The starting design is an antibody Fv that sits across a helical stretch of HprK-related kinase A from Pseudomonadota. Nothing described here has been made or assayed; all structures and binding outcomes are computed.

Target sequence: MSSLAGTVSALAPDVFAERLREGLGLRIGPFDFRLRVRVPGLAHALHSLYGAHPVLDDERVFHGHVSLDEVRARWPGSPRRVRFRVDGRRPHEDRPIGHALAVLEWGLNLVIALRFHGWLLLHAAVLERDGRALVMPAMPGHGKTTLCAALAHRGWRLLSDEFGIVRPGSTDFVPLPRPMP

Starting design: VH: DVQLQESGPSLVKPSQTLSLTCSVTGDSITDGSWSWIRKFPGNRLEYMGYVFYNGSTAYNPSLKSRISITRDTSKNQYYLDLNSVTTEDTATYYCANTLRGYWGQGTLVTVSA VL: DIVLTQSPATLSVTPGNSVSLSCRASQSVGIYLHWYQQKSHESPRLLIKFATRRMSGIPSRFSGSGSGTDFTLSINSVETEDFGMYFCQQVLTSNSTFGGGTKLEIK

Binder residues carry the prefix H: (heavy chain) or L: (light chain), target residues carry none, and numbering is sequential along each chain. The heavy chain surrounds Asp14 with H:Ser33, H:Tyr50, H:Phe52 and H:Leu99, while the light chain lays L:Tyr32 against Leu11, Val15 and Arg19. Salt bridges join H:Asp31 to Arg21, H:Arg100 to Glu18, L:Lys49 to Glu18 and Glu22, and L:Arg53 to Glu22 and Asp58. Each candidate is built from and compared with the incumbent, the best design up to that point.

The first candidate carries L:Ser94→Pro in CDR-L3, where the serine grazes Ala12 and Pro13. The thing to know about this change is that it is predicted to leave the interaction essentially alone, so the incumbent stays. The proline rests against Ala12, apparently too small an addition to matter.

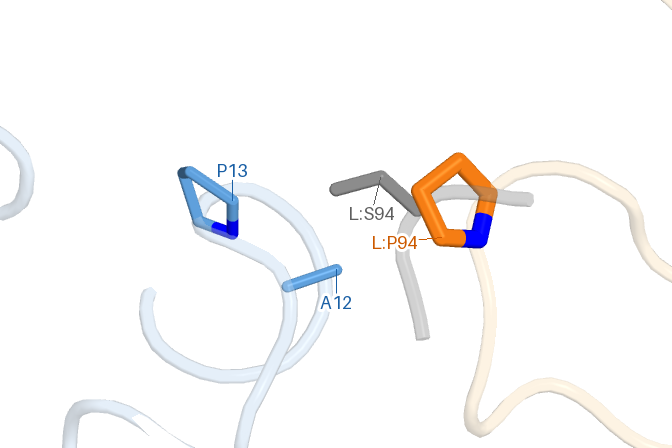
L:Ser94→Pro beside Ala12 and Pro13, with the old side chain gray, the new one orange and target residues blue. These views use one predicted model apiece and draw its polar contacts as dashes; the description keeps to bonds found in a majority of the models.

H:Leu99→Tyr replaces a CDR-H3 leucine that lies against Asp14, Val15 and Glu18. The predicted call is weaker binding than the incumbent's, and the change is dropped. The candidate cannot be placed reliably on the target, which may mean that a long, rigid ring does not fit where the leucine meets the helix.

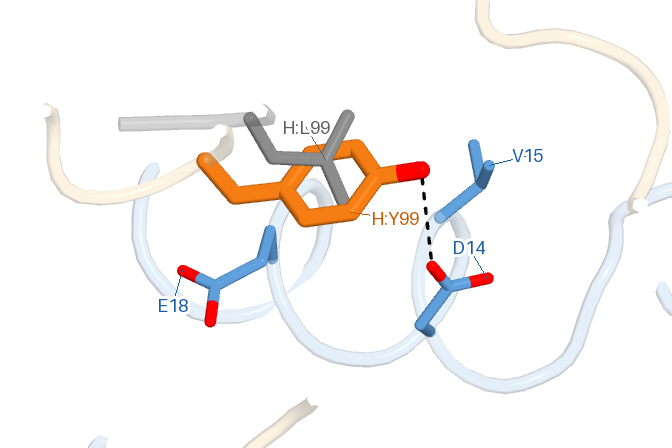
H:Leu99→Tyr with Asp14, Val15 and Glu18.

H:Asn54→Gly removes a CDR-H2 side chain that only brushes His44. The predicted consequence is stronger binding, and this candidate becomes the incumbent. The glycine makes no lasting contact, and neighboring H:Tyr53 loses its hydrogen bond to the Gly41 backbone. The contacts do not explain the gain, although glycine may let the loop turn with less strain.

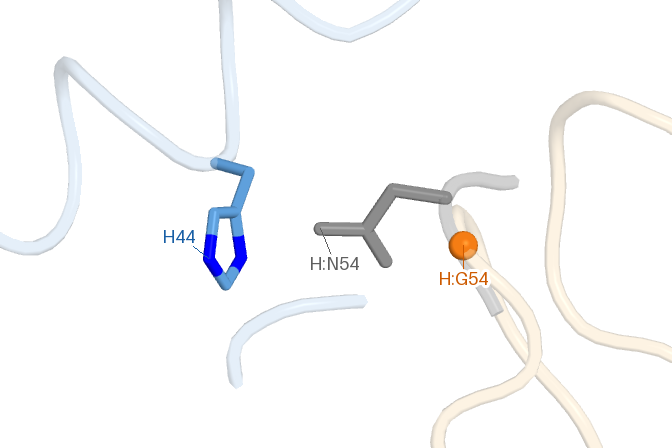
H:Asn54→Gly near His44.

H:Asn97→Trp enlarges a CDR-H3 residue that has no steady contact with the target. What matters here is that the modelled interaction strengthens, and the tryptophan is carried forward. It makes no steady contact either, but L:Phe50 now meets Glu18, L:Val91 meets Val15, and L:Arg53 no longer lies near the like-charged Arg19, while H:Arg100 stops leaning on Arg21. The benefit is probably indirect, with the bulky ring adjusting how the surrounding loops sit.

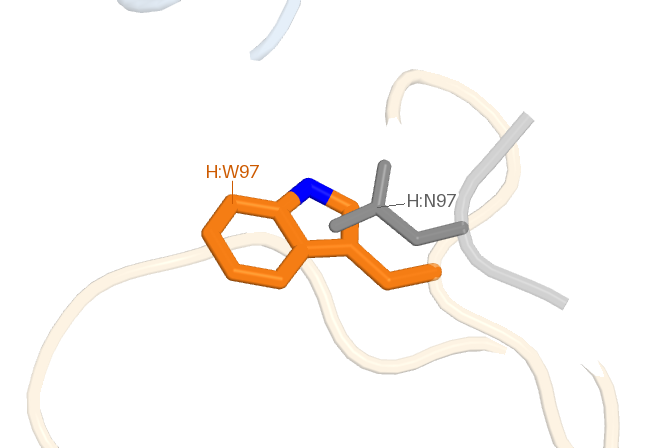
H:Asn97→Trp, with no target residue close enough to be drawn.

The next candidate combines H:Ile29→Val, H:Asp31→Ser and H:Ala58→Ser. Of the old residues, only H:Asp31 touches the target, by this stage at Pro40. Predicted binding is about level with the incumbent, which is retained. None of the new residues holds a contact, and H:Phe52 leaves Ala17, suggesting that the contacts at Pro40 and Ala17 contribute little.

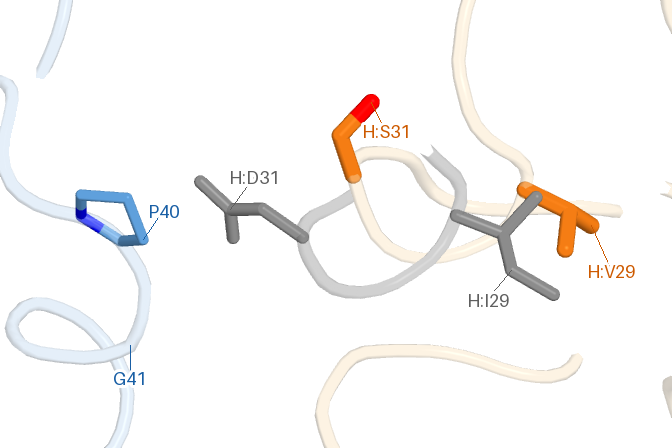
H:Asp31→Ser and H:Ile29→Val, shown with Pro40 and Gly41.

L:Val91→Asp, L:Thr93→Gly and L:Ser96→Arg are introduced together in CDR-L3. The valine lies against Val15, the threonine skims Ala12, and the serine has no steady partner. The computed consequence is stronger binding, and all three changes enter the incumbent. L:Arg96 forms a salt bridge with Asp14, L:Asp91 keeps the Val15 contact, and L:Gly93 makes none. L:Tyr32 moves its hydrogen bond from Arg19 to Asp57, which L:Ile31 also reaches, while L:Leu92 loses its backbone hydrogen bond to Ala12 and H:Leu99 leaves Asp14. Pairing the charge of Asp14 is a plausible source of the gain, but this candidate alone cannot apportion credit.

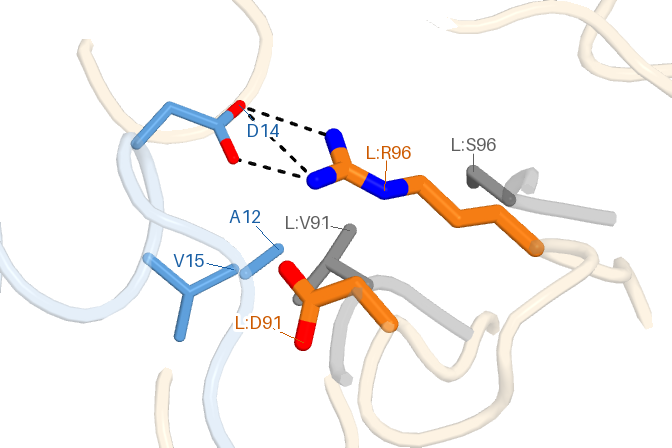
L:Val91→Asp and L:Ser96→Arg with Ala12, Asp14 and Val15.

H:Asp31→Glu, H:Phe52→Val and L:Tyr32→Trp follow. The aspartate sits at the fringe of Pro40 and Gly41, the phenylalanine covers Pro13, Asp14 and Ala17, and the tyrosine spans Leu11, Val15, Arg19 and Asp57. The point to note is that this set is predicted to weaken the interaction, and it is discarded. H:Glu31 merely grazes Gly41, H:Val52 reaches only Asp14, and H:Tyr50 comes off Asp14. L:Trp32 keeps the other contacts of the tyrosine but, lacking its hydroxyl, does not engage Asp57. Losses on either chain could be responsible.

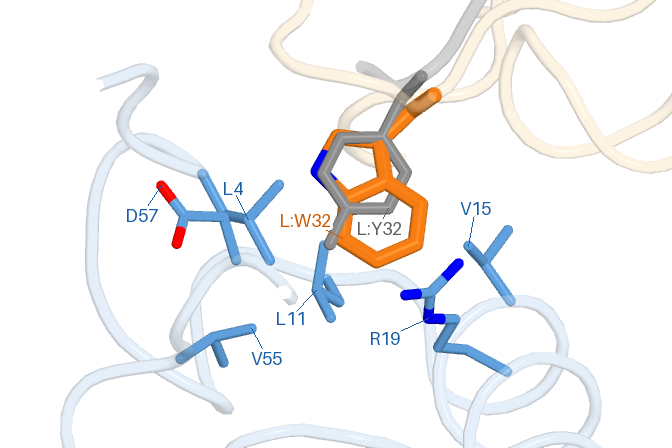
L:Tyr32→Trp among Leu11, Val15, Arg19 and Asp57.

Another candidate joins H:Asp31→Glu with H:Leu99→Asp and L:Ile31→Thr. H:Asp31 is peripheral, whereas the leucine rests on Val15 and Glu18 and the isoleucine on Arg19 and Asp57. The predicted call is much weaker binding, so the incumbent stands. No dependable pose emerges. A carboxylate at H:99 would trade a nonpolar contact for repulsion from Asp14 and Glu18, making it a likely cause, though it is not isolated.

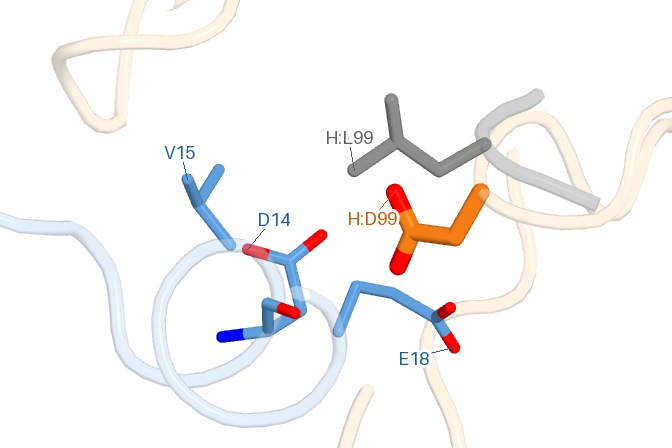
H:Leu99→Asp, laid onto the earlier design's pose, with Asp14, Val15 and Glu18.

L:Arg96→Asn alters only the light-chain residue that forms a salt bridge with Asp14. The modelled consequence is weaker binding, and the arginine is kept. The shorter, neutral asparagine holds no contact, and H:Arg100 no longer lies against Glu18. This single change supports the inference that L:Arg96 contributes in its own right, through its reach and positive charge.

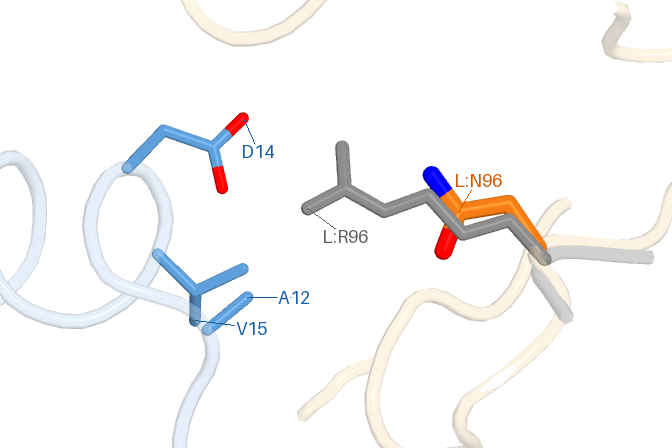
L:Arg96→Asn with Ala12, Asp14 and Val15.

H:Ser33→Arg, L:Lys49→Arg and L:Arg96→Ala redistribute the positive charges. Beforehand, the serine hydrogen-bonds to Asp14, the framework lysine pairs with Glu22, and the arginine pairs with Asp14. The main finding is a large predicted weakening of the interaction, and none of the changes is kept. H:Arg33 takes over the bridge to Asp14, L:Arg49 bridges Glu18 and Glu22, and L:Ala96 makes no contact. However, the pose shifts, pulling H:Tyr53 off Gly41 and H:Arg100 off Arg21. New salt bridges apparently do not compensate when the binder has to sit differently.

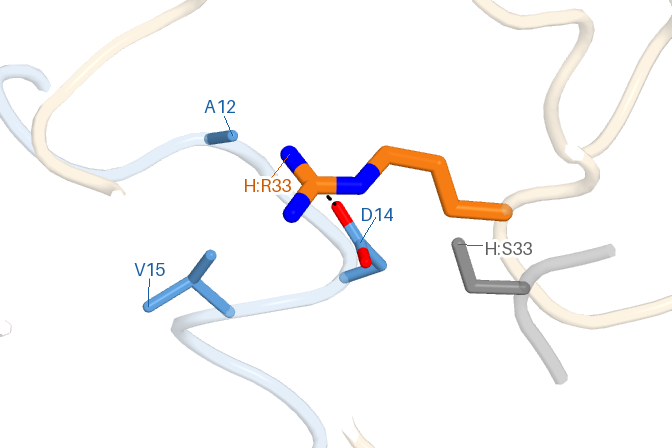
H:Ser33→Arg with Ala12, Asp14 and Val15.

L:Leu92→Phe replaces a CDR-L3 leucine in glancing contact with Ala10 and Leu11. Predicted binding is essentially unchanged, and the incumbent remains. The ring extends to Ala5, but a contact at this edge of the site seems to add little.

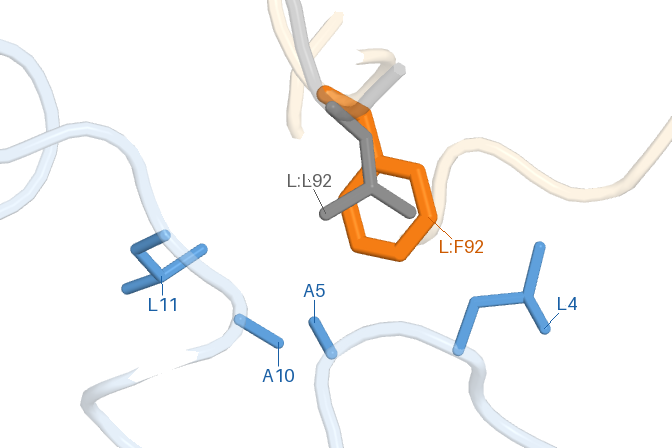
L:Leu92→Phe with Leu4, Ala5, Ala10 and Leu11.

H:Ser33→Glu, L:Tyr32→Asn and L:Arg96→Val are then combined. The serine and arginine are polar partners of Asp14, and the tyrosine covers Leu11, Val15 and Arg19 while hydrogen-bonding to Asp57. The expected consequence is greatly weakened binding, and the candidate is set aside. Its position on the target is uncertain. Placing an acid beside Asp14, removing that residue's counter-charge and losing a broad aromatic contact could each contribute.

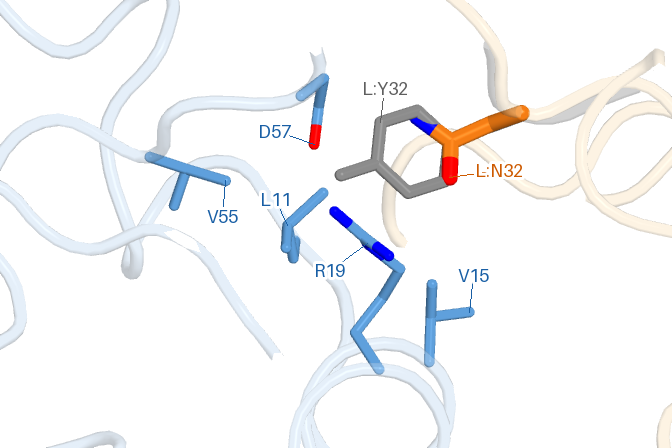
L:Tyr32→Asn, laid onto the earlier design's pose, with Leu11, Val15, Arg19 and Asp57.

H:Tyr53→Gln exchanges a CDR-H2 ring that lies against Gly41 and His44. Notably, the change is predicted to leave the interaction much as it is, and the incumbent is not replaced. The glutamine only skims the same residues, and L:Arg53 drifts near Arg19. Close packing on this patch therefore appears dispensable.

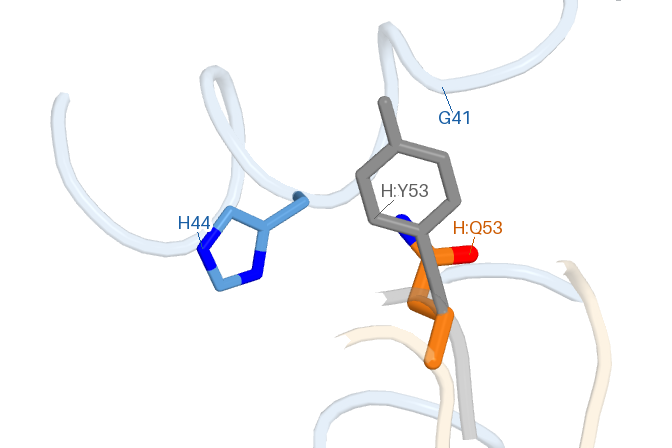
H:Tyr53→Gln with Gly41 and His44.

The next set is H:Asp31→Leu, H:Arg100→Tyr and L:Arg96→Asn. The aspartate grazes Pro40 and Gly41, H:Arg100 bridges to Glu18 while lying against the like-charged Arg21, and L:Arg96 bridges to Asp14. The predicted call is far weaker binding, and the set is rejected. H:Leu31 settles on Gly41 and His44, but H:Tyr100 only brushes the helix and L:Asn96 has no partner. Asp14 gains hydrogen bonds from H:Trp97 and the H:Ser33 backbone, yet loses the serine's original bond and the rings of H:Tyr50 and H:Phe52. The drop exceeds that for L:Arg96→Asn alone, consistent with an added cost of losing the Glu18 bridge.

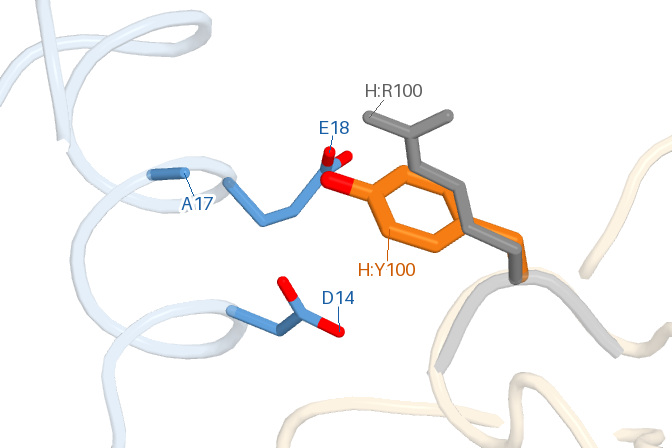
H:Arg100→Tyr, with the old binder laid onto the new pose, beside Asp14, Ala17 and Glu18.

H:Phe52→Asp puts an acid in place of the ring over Pro13, Asp14 and Ala17. The computed consequence is roughly preserved binding, and the incumbent keeps its phenylalanine. The aspartate scarcely reaches Pro13, but H:Tyr53 leaves Gly41 to lie against Pro13 and hydrogen-bond to its backbone. This neighbor may be compensating for the missing ring.

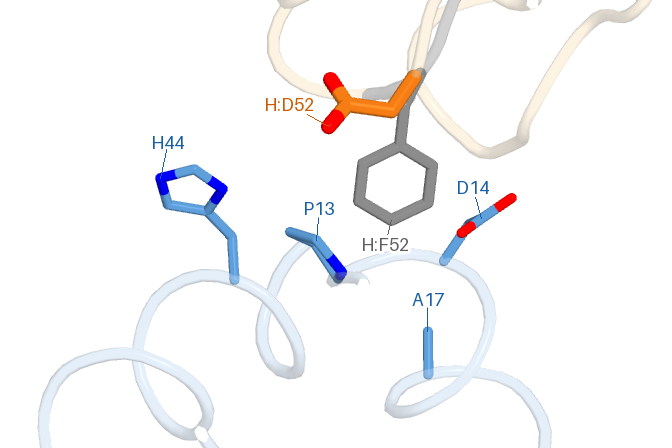
H:Phe52→Asp with Pro13, Asp14, Ala17 and His44.

H:Trp97→Asn restores the starting residue, alongside L:Tyr32→Trp and L:Arg53→Lys. The heavy-chain tryptophan just reaches Glu18, the tyrosine spans Leu11, Val15, Arg19 and Asp57, and the CDR-L2 arginine pairs with Glu22 near Arg34. The key result is a sharply weakened predicted interaction, so the incumbent stays. H:Asn97 and L:Lys53 hold no contacts, and L:Trp32 retains only Leu11 and Val15, although L:Leu92 regains its backbone bond to Ala12. Undoing an earlier gain probably compounds the losses at Glu22, Arg19 and Asp57.

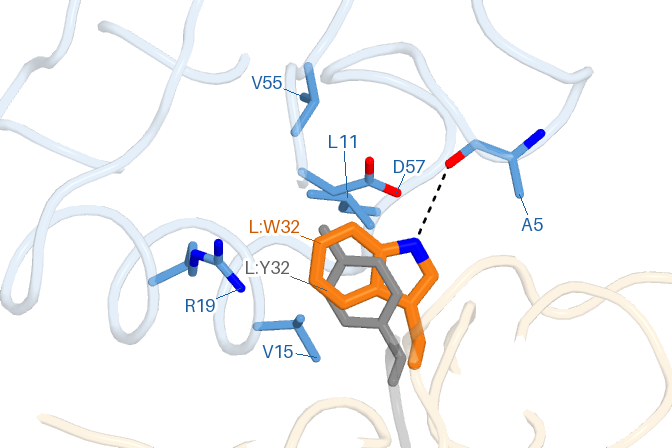
L:Tyr32→Trp with Leu11, Val15, Arg19 and Asp57.

H:Asp31→Leu, L:Ile31→Lys and L:Leu92→Val are tried together. The isoleucine rests on Arg19 and Asp57, while the aspartate grazes Pro40 and Gly41 and the leucine grazes Ala10 and Leu11. Predicted binding falls below that of the incumbent, which is retained. H:Leu31 meets Pro40 and L:Val92 makes no contact. L:Lys31 bridges to Asp58 but brings its charge near Arg19, and L:Tyr32 loses its hold on Asp57. That repulsion and the lost hydrogen bond may outweigh the new bridge.

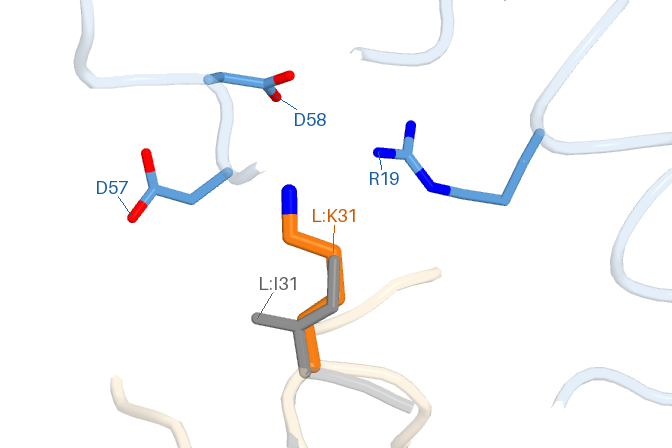
L:Ile31→Lys with Arg19, Asp57 and Asp58.

The best design overall is thus the incumbent carrying H:Asn54→Gly, H:Asn97→Trp, L:Val91→Asp, L:Thr93→Gly and L:Ser96→Arg. It is predicted to bind far better than the starting design, and its interface is modelled with confidence.

Final design: VH: DVQLQESGPSLVKPSQTLSLTCSVTGDSITDGSWSWIRKFPGNRLEYMGYVFYGGSTAYNPSLKSRISITRDTSKNQYYLDLNSVTTEDTATYYCAWTLRGYWGQGTLVTVSA VL: DIVLTQSPATLSVTPGNSVSLSCRASQSVGIYLHWYQQKSHESPRLLIKFATRRMSGIPSRFSGSGSGTDFTLSINSVETEDFGMYFCQQDLGSNRTFGGGTKLEIK

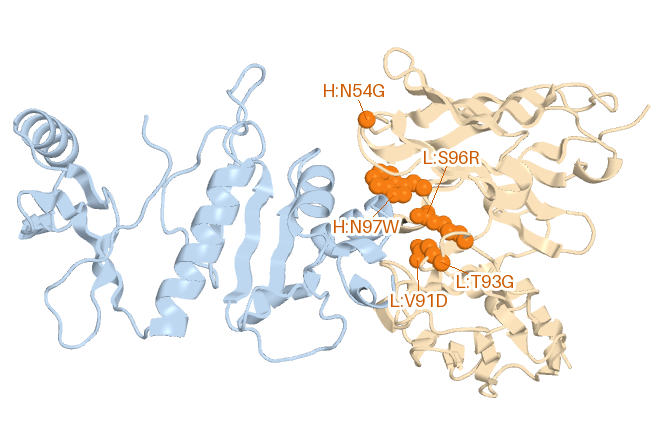
The final complex, with the target pale blue, the binder pale orange and the side chains that differ from the start as orange spheres.

For this target, the predictions favor a binder that meets the acidic residues of the helix with well-placed positive charges: L:Arg96 at Asp14, H:Arg100 at Glu18, and L:Lys49 and L:Arg53 at Glu22. Only L:Arg96 is supported by a change made alone. They also favor a small hydrogen-bonding side chain at H:33, a medium-sized aliphatic one at H:99 against Val15, and isoleucine and tyrosine at L:31 and L:32 across Arg19 and Asp57, though most of that evidence comes from combined changes. Glycine at H:54 and tryptophan at H:97 each improve predicted binding with little or no direct contact, whereas H:52, H:53, L:92 and L:94 each tolerate a single substitution without gain. The predictions argue against a tyrosine at H:99 and the loss of L:Arg96 and, less directly, against acids at H:33 or H:99, extra positive charge beside Arg19, and salt bridges gained at the price of a shifted pose.